# Designing a minibinder for a response regulator receiver domain

The target is a bacterial protein containing a response regulator receiver domain, a module typical of two-component signalling.

Target sequence: MDRTPLILLAERDPYAADFTEHFLRTEGYEVNRVLSAEDALTSAAENPPDVVVVDLLISGANGQRLCSQLLERTRAAVIAISSLASAEAAYSVGAAAFLQKPIEPLELVTEVQKMLNPDAPYPEGKQP

The starting binder, 92 residues long: SEEEYIERYFDYIERELDNIKEIFKEEFGEEESEKFDRRVAEKKRKLRRLRRRFRAYPRGELRSLVVKLAREEVQEMERERERRRRRRRRRR

Folding the sequences together gives this model.
Amino acid sequence: MDRTPLILLAERDPYAADFTEHFLRTEGYEVNRVLSAEDALTSAAENPPDVVVVDLLISGANGQRLCSQLLERTRAAVIAISSLASAEAAYSVGAAAFLQKPIEPLELVTEVQKMLNPDAPYPEGKQP
Amino acid sequence: SEEEYIERYFDYIERELDNIKEIFKEEFGEEESEKFDRRVAEKKRKLRRLRRRFRAYPRGELRSLVVKLAREEVQEMERERERRRRRRRRRR
Repeated sequence: MDRTPLILLAERDPYAADFTEHFLRTEGYEVNRVLSAEDALTSAAENPPDVVVVDLLISGANGQRLCSQLLERTRAAVIAISSLASAEAAYSVGAAAFLQKPIEPLELVTEVQKMLNPDAPYPEGKQP
Repeated sequence: SEEEYIERYFDYIERELDNIKEIFKEEFGEEESEKFDRRVAEKKRKLRRLRRRFRAYPRGELRSLVVKLAREEVQEMERERERRRRRRRRRR
């Protein structure tokens, strides 16, 4: 039995969260959605995710710390997202990818697929 | 539906412009934000025109293009903010 991949989405903005969750679910993933760094850590401990998508602005200056804490406490890869052009900040704390908001949906799913299948060629083109 | 997807994306895009405006104001203060706010308002009007055009002539192929065009407007505002931040950082 193959488990449905679980994505933890840590995003405070309800419009960004609604769109992103909706899109990820239509791609076939389970999504746990949290609005704060504290809830992200609690959710990750209770339901270990396969991939985490973290808005670096979720706790203001604490988004980088949240990435570090999640990487330390889970096996999940972290995709950092931000309204700001913050790739340097994201990679400095070990994020596997950075996506600048507004998220391009196909870029997001491509990065999630890379995190779930690190040895597979990307892009695969198509798959059911 | 494709219409629902695009409507959600436009809502998200307009909110993101507001988020960047708020970040700029927090970083640089109310006085310095006046011109930036006017540019954001201009971008919002442009996005609303694009949204109305999509509603009038929805096509699946246009979804990708509409997303890219709308996203570009927001990213231009963030690039402007980042350039301003880098100038201040060099002076400090």

The site on the target includes a helical face (Tyr15, Phe19, His22, Phe23), the stretch from Gln100 to Glu107, and loops bearing Asp13 and Ser83 to Ala85. The binder meets it with helices 1 and 3. All structures and binding effects here are computed, not measured. Each trial mutates the binder and is compared with the best design so far, initially the starting one.

## Around target Asp13, Lys101 and Pro102

Trial 1. Binder Glu16, in helix 1, hydrogen-bonds to target Ser83, packs against Lys101 and Pro102, and lies near the like-charged Asp13. Binder Arg81, in helix 3, grazes target Leu84. Are glutamate 16 to tyrosine and arginine 81 to phenylalanine predicted to weaken or strengthen the grip?

Result: They weaken it greatly in the model. Tyr16 still packs on target Lys101 and Pro102 but loses the Ser83 bond, Phe81 finds no steady partner, and binder Glu78 loses its contacts. An aromatic ring may suit this polar spot poorly.

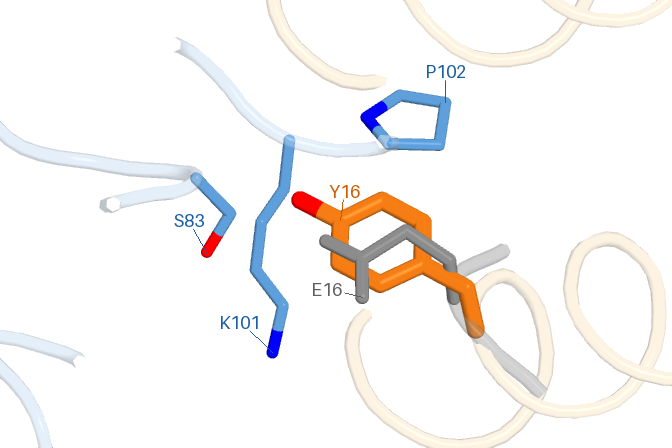
Glutamate 16 to tyrosine beside target Ser83, Lys101 and Pro102, with the old side chain gray, the new one orange and target residues blue. Dashes in these pictures mark polar contacts in a single prediction; the text follows the consensus of the predictions, so the two can differ.

Trial 2. At the same positions, do glutamate 16 to methionine and arginine 81 to glutamate leave predicted binding increased, decreased or unchanged?

Result: Sharply decreased, with no reliable bound structure. Methionine cannot reproduce the carboxylate's hydrogen bond, which may contribute.

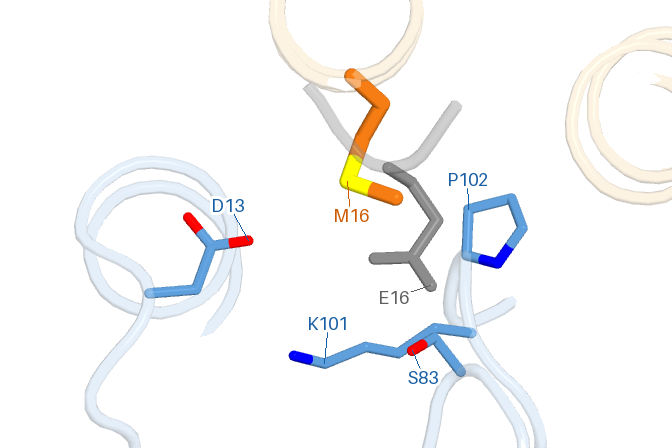
Glutamate 16 to methionine, with target Asp13, Ser83, Lys101 and Pro102.

Trial 3. Binder Arg15 forms a salt bridge with target Asp13 and packs on Tyr15. Would arginine 15 to glutamine, with glutamate 16 to aspartate, tighten or loosen the modelled grip?

Result: Loosen it greatly; the binder cannot be placed confidently. Aspartate keeps the charge with less reach, so length may matter at 16, though position 15 changes too.

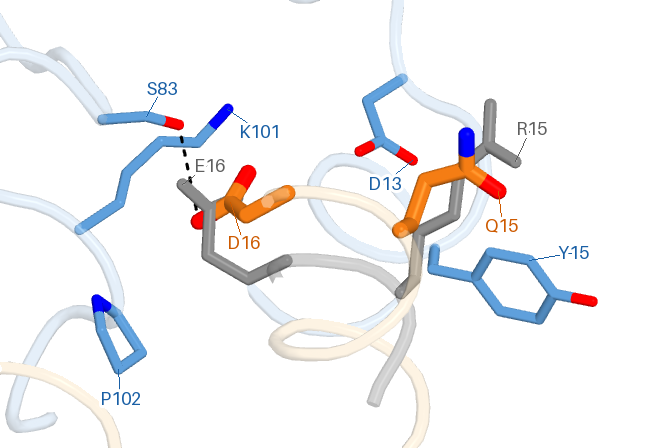
Arginine 15 to glutamine and glutamate 16 to aspartate, with target Asp13, Tyr15, Ser83, Lys101 and Pro102.

Trial 4. Binder Ile20 has no steady target contact. Binder Arg71, in helix 3, hydrogen-bonds to the backbone of target Gln100 and Pro102, packs on Pro102 and Glu104, and pairs with Glu107. Do isoleucine 20 to leucine and arginine 71 to phenylalanine weaken or strengthen the predicted hold?

Result: They weaken it greatly. Leu20 brushes target Ser83, while Phe71 keeps only the Pro102 packing. Losing arginine's polar bonds is the likely cause.

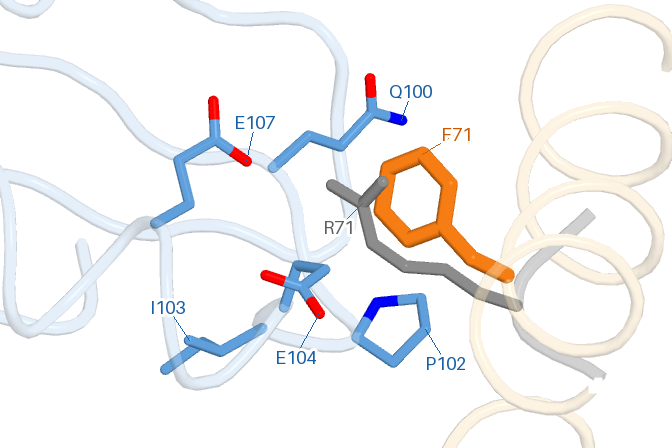
Arginine 71 to phenylalanine, with target Gln100, Pro102, Ile103, Glu104 and Glu107.

## Helix 1 along the target's aromatic face

Trial 5. Binder Tyr5 packs on target Phe19, Phe23 and Pro105. How does predicted binding change with tyrosine 5 to phenylalanine plus isoleucine 20 to leucine, at the position that lacks a steady partner?

Result: It increases, and both mutations are kept. Phe5 has the same partners, Leu20 brushes target Ser83, and binder Arg8 gains target Phe19. Shedding a hydroxyl may suit this nonpolar patch, though neither mutation is tested alone.

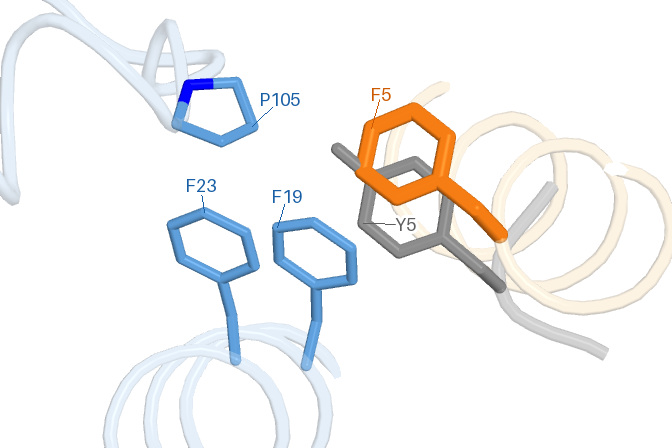
Tyrosine 5 to phenylalanine, with target Phe19, Phe23 and Pro105.

Trial 6. Binder Arg15 still pairs with target Asp13, and binder Leu20 lightly touches target Ser83. Would arginine 15 to lysine and leucine 20 to phenylalanine tighten or loosen the computed grip?

Result: Loosen it. Phe20 packs on target Ser83, but Lys15 contacts only target Tyr15. Positive charge alone does not preserve the link to Asp13, and that loss may explain the drop.

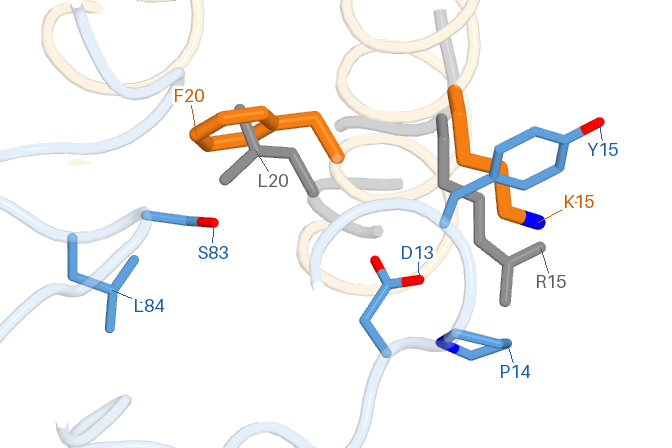
Arginine 15 to lysine and leucine 20 to phenylalanine, with target Asp13, Pro14, Tyr15, Ser83 and Leu84.

Trial 7. Binder Arg8 lies on target Phe19 and His22, and binder Arg15 on target Asp13 and Tyr15. Are arginine 8 to leucine and arginine 15 to serine expected to weaken or strengthen binding?

Result: They strengthen it in the model, and both carry forward. Leu8 covers the same rings, plausibly a better match for a nonpolar side chain. Ser15 hydrogen-bonds to target Asp13 and still touches Tyr15, so this salt bridge appears dispensable. Binder Glu4 gains target His22, although helix 3 loses bonds to the target backbone.

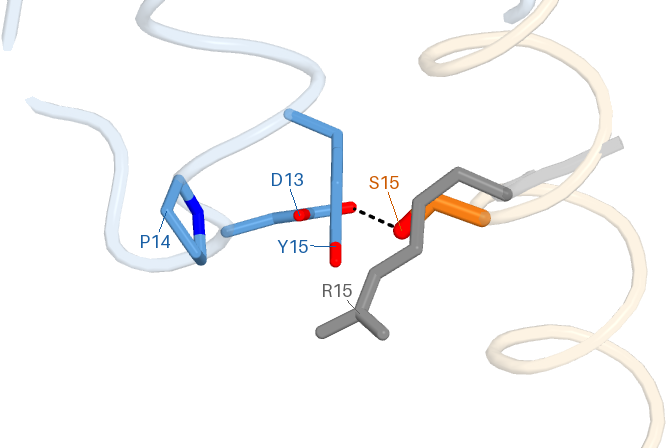
Arginine 15 to serine, with target Asp13, Pro14 and Tyr15.

Trial 8. Binder Tyr12 packs on target Tyr15, Ala16, Phe19 and Lys101 to Ile103, and hydrogen-bonds to the Ile103 backbone. Binder Ser15 bonds to target Asp13. What happens to predicted binding with tyrosine 12 to glutamine and serine 15 to alanine?

Result: It falls steeply, and no dependable complex emerges. Glutamine probably cannot fill the ring's space, and alanine has no hydroxyl to offer target Asp13.

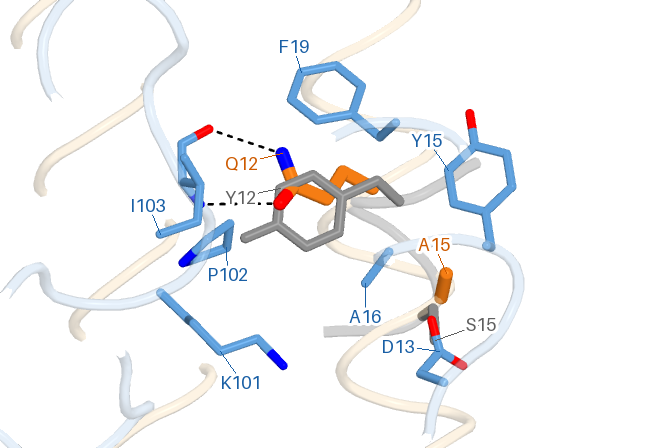
Tyrosine 12 to glutamine and serine 15 to alanine, with target Asp13, Tyr15, Ala16, Phe19 and Lys101 to Ile103.

Trial 9. Binder Leu8 rests on target Phe19 and His22, and binder Asn19 hydrogen-bonds to target Asp13. Would leucine 8 to isoleucine and asparagine 19 to arginine tighten or loosen the modelled grip?

Result: Loosen it. Ile8 keeps both partners. Arg19 makes a salt bridge with target Asp13 but approaches the positive Lys101, where repulsion may outweigh the gain.

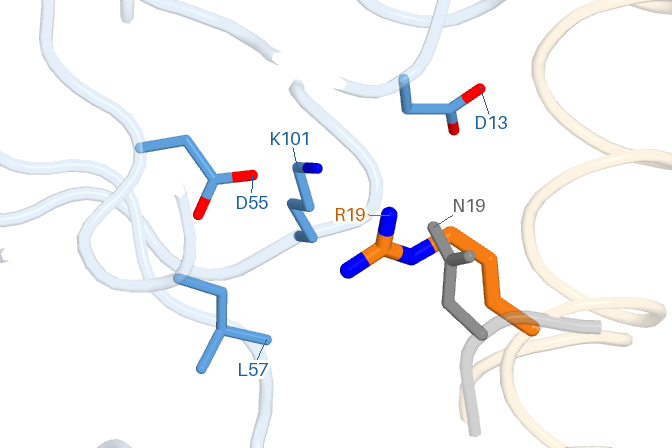
Asparagine 19 to arginine, with target Asp13, Asp55, Leu57 and Lys101.

Trial 10. Binder Tyr12 spans target Phe19 and Pro102, while binder Asn19 bonds to target Asp13. Do tyrosine 12 to isoleucine and asparagine 19 to methionine weaken or strengthen the predicted hold?

Result: They weaken it greatly, leaving the binder's placement uncertain. Neither new side chain can replace the old hydrogen bond, and nonpolar character alone is probably not enough at 12.

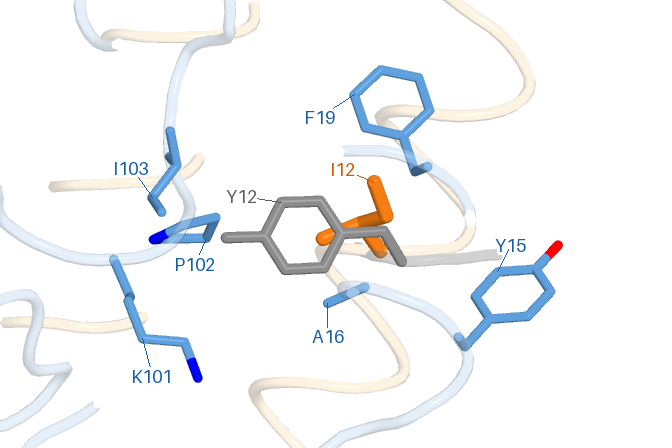
Tyrosine 12 to isoleucine, with target Tyr15, Ala16, Phe19 and Lys101 to Ile103.

## The Leu84 loop and the interface margins

Trial 11. Binder Ile23 packs on target Leu84, and binder Gln75, in helix 3, has no steady partner. With isoleucine 23 to tyrosine and glutamine 75 to leucine, is predicted binding increased, decreased or unchanged?

Result: Increased, and both mutations stay. Tyr23 reaches target Leu57 and Ser83 as well as Leu84, and Leu75 packs on target Gln100. Binder Arg71 and Glu78 regain their bonds to the target backbone. The added packing may seat helix 3 better.

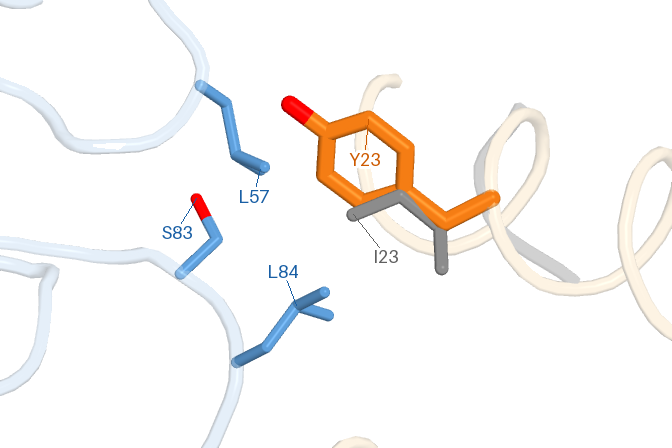
Isoleucine 23 to tyrosine, with target Leu57, Ser83 and Leu84.

Trial 12. Neither binder Gly29, in a loop, nor Glu82, in helix 3, steadily touches the target. Would glycine 29 to aspartate and glutamate 82 to arginine tighten or loosen the computed grip?

Result: Loosen it greatly. Asp29 stays clear and Arg82 skims target Ala85, while binder Glu78 loses target Leu84 and its bond to Ala85. Helix 3 may be disturbed, or the loop may need glycine's flexibility.

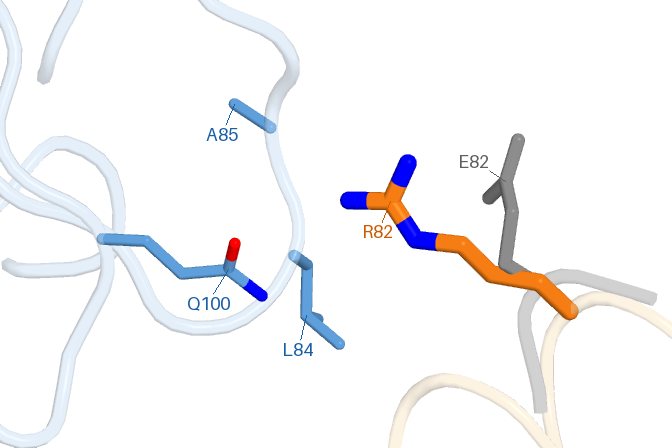
Glutamate 82 to arginine, with target Leu84, Ala85 and Gln100.

Trial 13. Binder Leu8 covers target Phe19 and His22, whereas binder Glu82 has no steady contact. Are leucine 8 to alanine and glutamate 82 to glutamine predicted to weaken or strengthen binding?

Result: They weaken it in the model. Ala8 only grazes target Phe19, and Gln82 skims Ala85. Binder Glu4 and Tyr12 also lose packing. Alanine is probably too small to cover the rings.

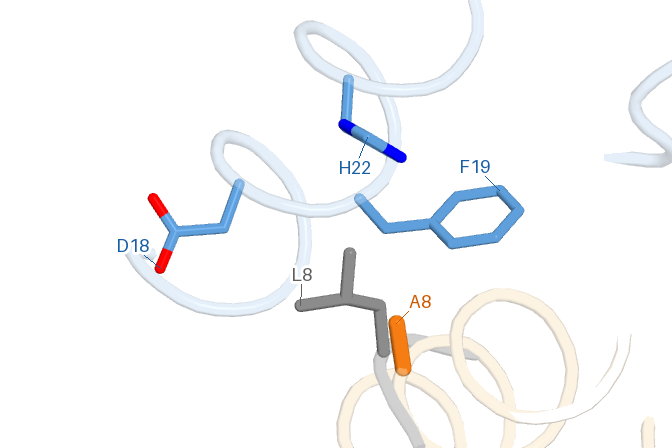
Leucine 8 to alanine, with target Asp18, Phe19 and His22.

Trial 14. Binder Ile13 packs on target Pro102, while binder Leu62, in helix 3, has no regular partner. How does predicted binding respond to isoleucine 13 to valine and leucine 62 to arginine?

Result: It is essentially unchanged, so neither is kept. Val13 still reaches target Pro102, apparently sufficient here, and Arg62 stays off the interface.

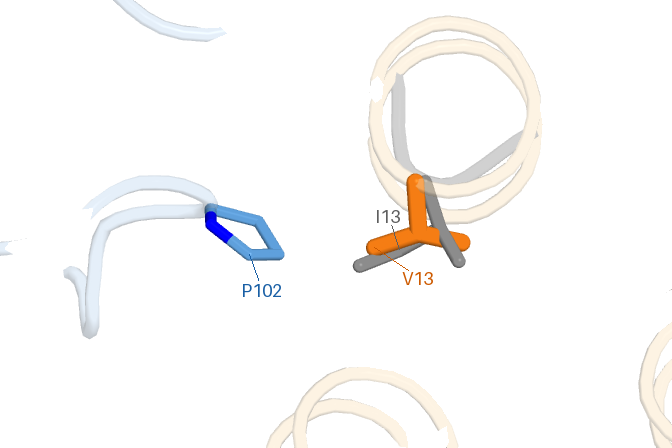
Isoleucine 13 to valine, with target Pro102.

Trial 15. Binder Tyr23 contacts target Leu57, Ser83 and Leu84; binder Arg85 has no steady partner. Would tyrosine 23 to isoleucine and arginine 85 to valine tighten or loosen the modelled grip?

Result: Neither, likely. Ile23 retains only target Leu84, and Val85 adds no contact. The ring's extra reach seems to matter little, hinting that Leu75 contributes to the gain in trial 11.

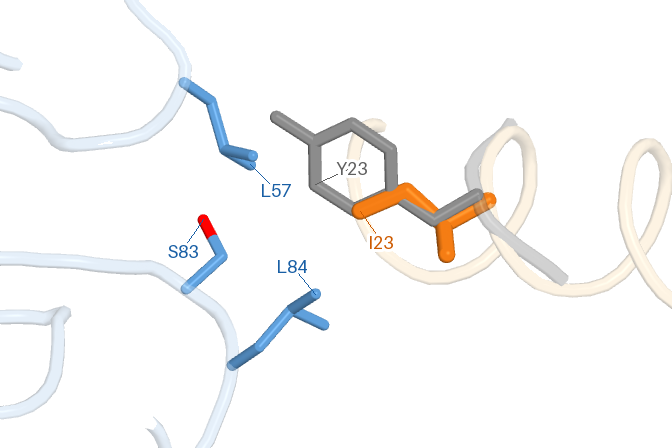
Tyrosine 23 to isoleucine, with target Leu57, Ser83 and Leu84.

## Contacts with target Gln100 to Pro105 and their surroundings

Trial 16. Binder Arg63 grazes target Phe23. Binder Arg71 bonds to the backbone of target Gln100 and Pro102 and packs on Glu104. Do arginine 63 to leucine and arginine 71 to phenylalanine weaken or strengthen the predicted hold?

Result: They weaken it greatly. Leu63 packs on target Pro105, but Phe71 merely brushes Gln100 and Pro102, and helix 1 loses some packing. As in trial 4, the ring's inability to donate hydrogen bonds is the likely problem.

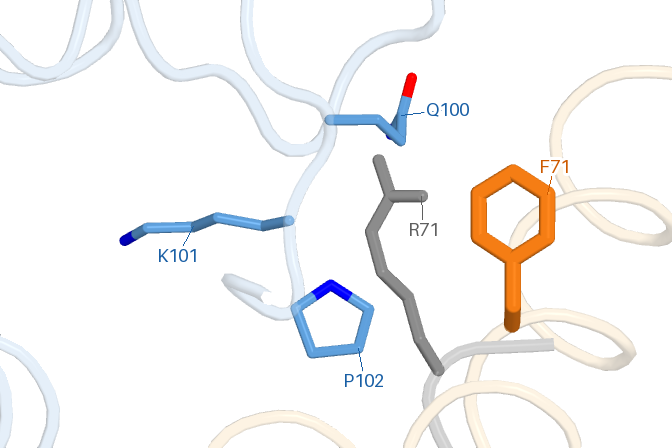
Arginine 71 to phenylalanine, with the old binder laid onto the new pose beside target Gln100, Lys101 and Pro102.

Trial 17. Binder Glu2 makes no steady contact, and binder Ile13 rests on target Pro102. Do glutamate 2 to aspartate and isoleucine 13 to valine leave predicted binding increased, decreased or unchanged?

Result: About unchanged. Asp2 stays clear and Val13 again holds target Pro102. Binder Tyr23 loses target Leu84 at no evident cost.

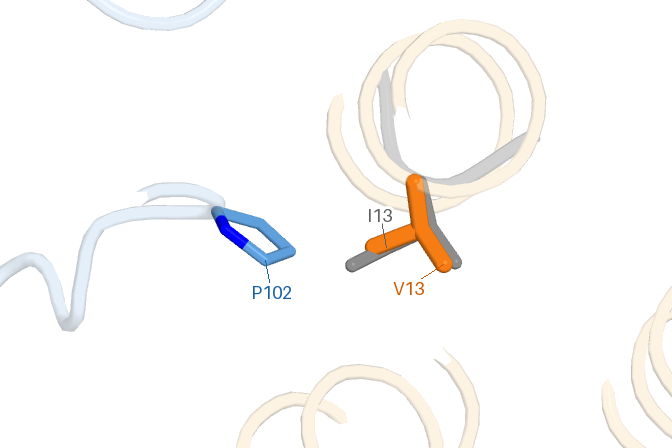
Isoleucine 13 to valine, beside target Pro102.

Trial 18. Binder Tyr23 lies against target Leu57, Ser83 and Leu84, and binder Arg88 has no regular partner. Would tyrosine 23 to isoleucine and arginine 88 to tyrosine tighten or loosen the computed grip?

Result: Neither, to any clear degree. Ile23 keeps target Leu84 and Tyr88 finds no partner, again suggesting that either side chain serves at 23.

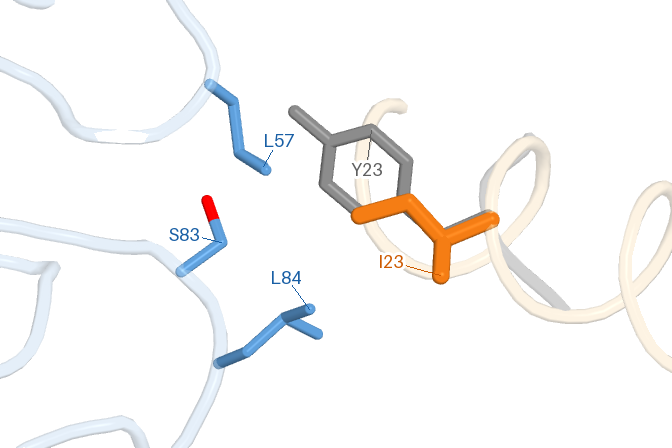
Tyrosine 23 to isoleucine, beside target Leu57, Ser83 and Leu84.

Trial 19. Binder Leu8 packs on target Phe19 and His22. Binder Glu16 bonds to target Ser83, packs on Pro102 and now forms a salt bridge with Lys101. Are leucine 8 to asparagine and glutamate 16 to arginine expected to weaken or strengthen binding?

Result: They weaken it greatly in the model. Asn8 loses target His22. Arg16 loses the Ser83 bond and brings a like charge beside target Lys101, probably turning attraction into repulsion.

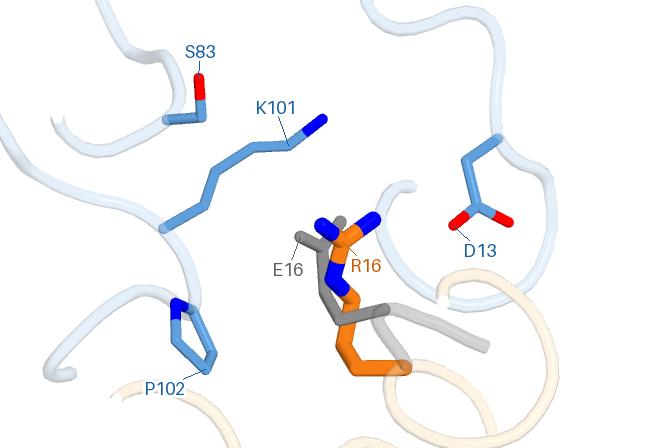
Glutamate 16 to arginine, with target Asp13, Ser83, Lys101 and Pro102.

## What the target asks of a binder

The best design overall comes from trial 11 and carries Phe5, Leu8, Ser15, Leu20, Tyr23 and Leu75. It is predicted to bind far better than the starting design, with a confidently modelled interface.

Final sequence: SEEEFIELYFDYIESELDNLKEYFKEEFGEEESEKFDRRVAEKKRKLRRLRRRFRAYPRGELRSLVVKLAREEVLEMERERERRRRRRRRRR

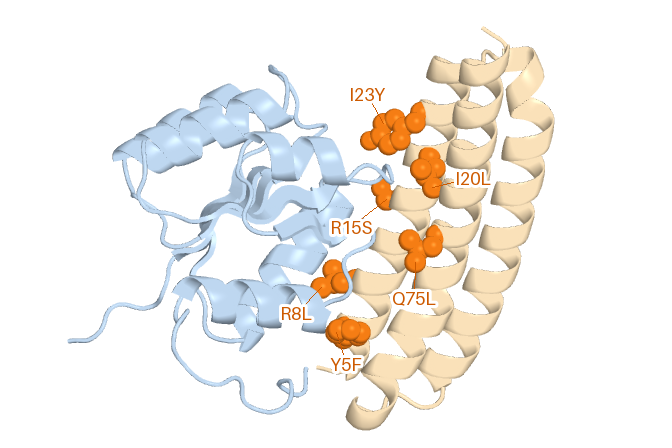
The whole final complex, with the target pale blue, the binder pale orange and side chains that differ from the start as orange spheres.

Because mutations come in pairs, preferences at single positions are inferences. The predictions favor nonpolar cover for the target's aromatic face, with phenylalanine at binder position 5 and leucine at 8. They favor keeping binder Tyr12, which packs widely and, like the untested Tyr9, bonds to the backbone of target Ile103.

The polar contacts appear to need specific side chains: binder Ser15 and Asn19 for target Asp13, binder Glu16 for target Ser83 and Lys101, and binder Arg71 for the backbone of target Gln100 and Pro102. In helix 3, the predictions also favor Leu75 against target Gln100 and preserving Glu78's hold on the target's Leu84–Ala85 loop. Binder position 13 accepts isoleucine or valine, and 23 tyrosine or isoleucine.

The predictions argue against positive charge near target Lys101, against small or polar side chains at binder position 8, and against replacing Tyr12, Glu16 or Arg71. Binder Gly29 and Glu82 also deserve caution, since changing them together is predicted to be costly even though neither steadily touches the target.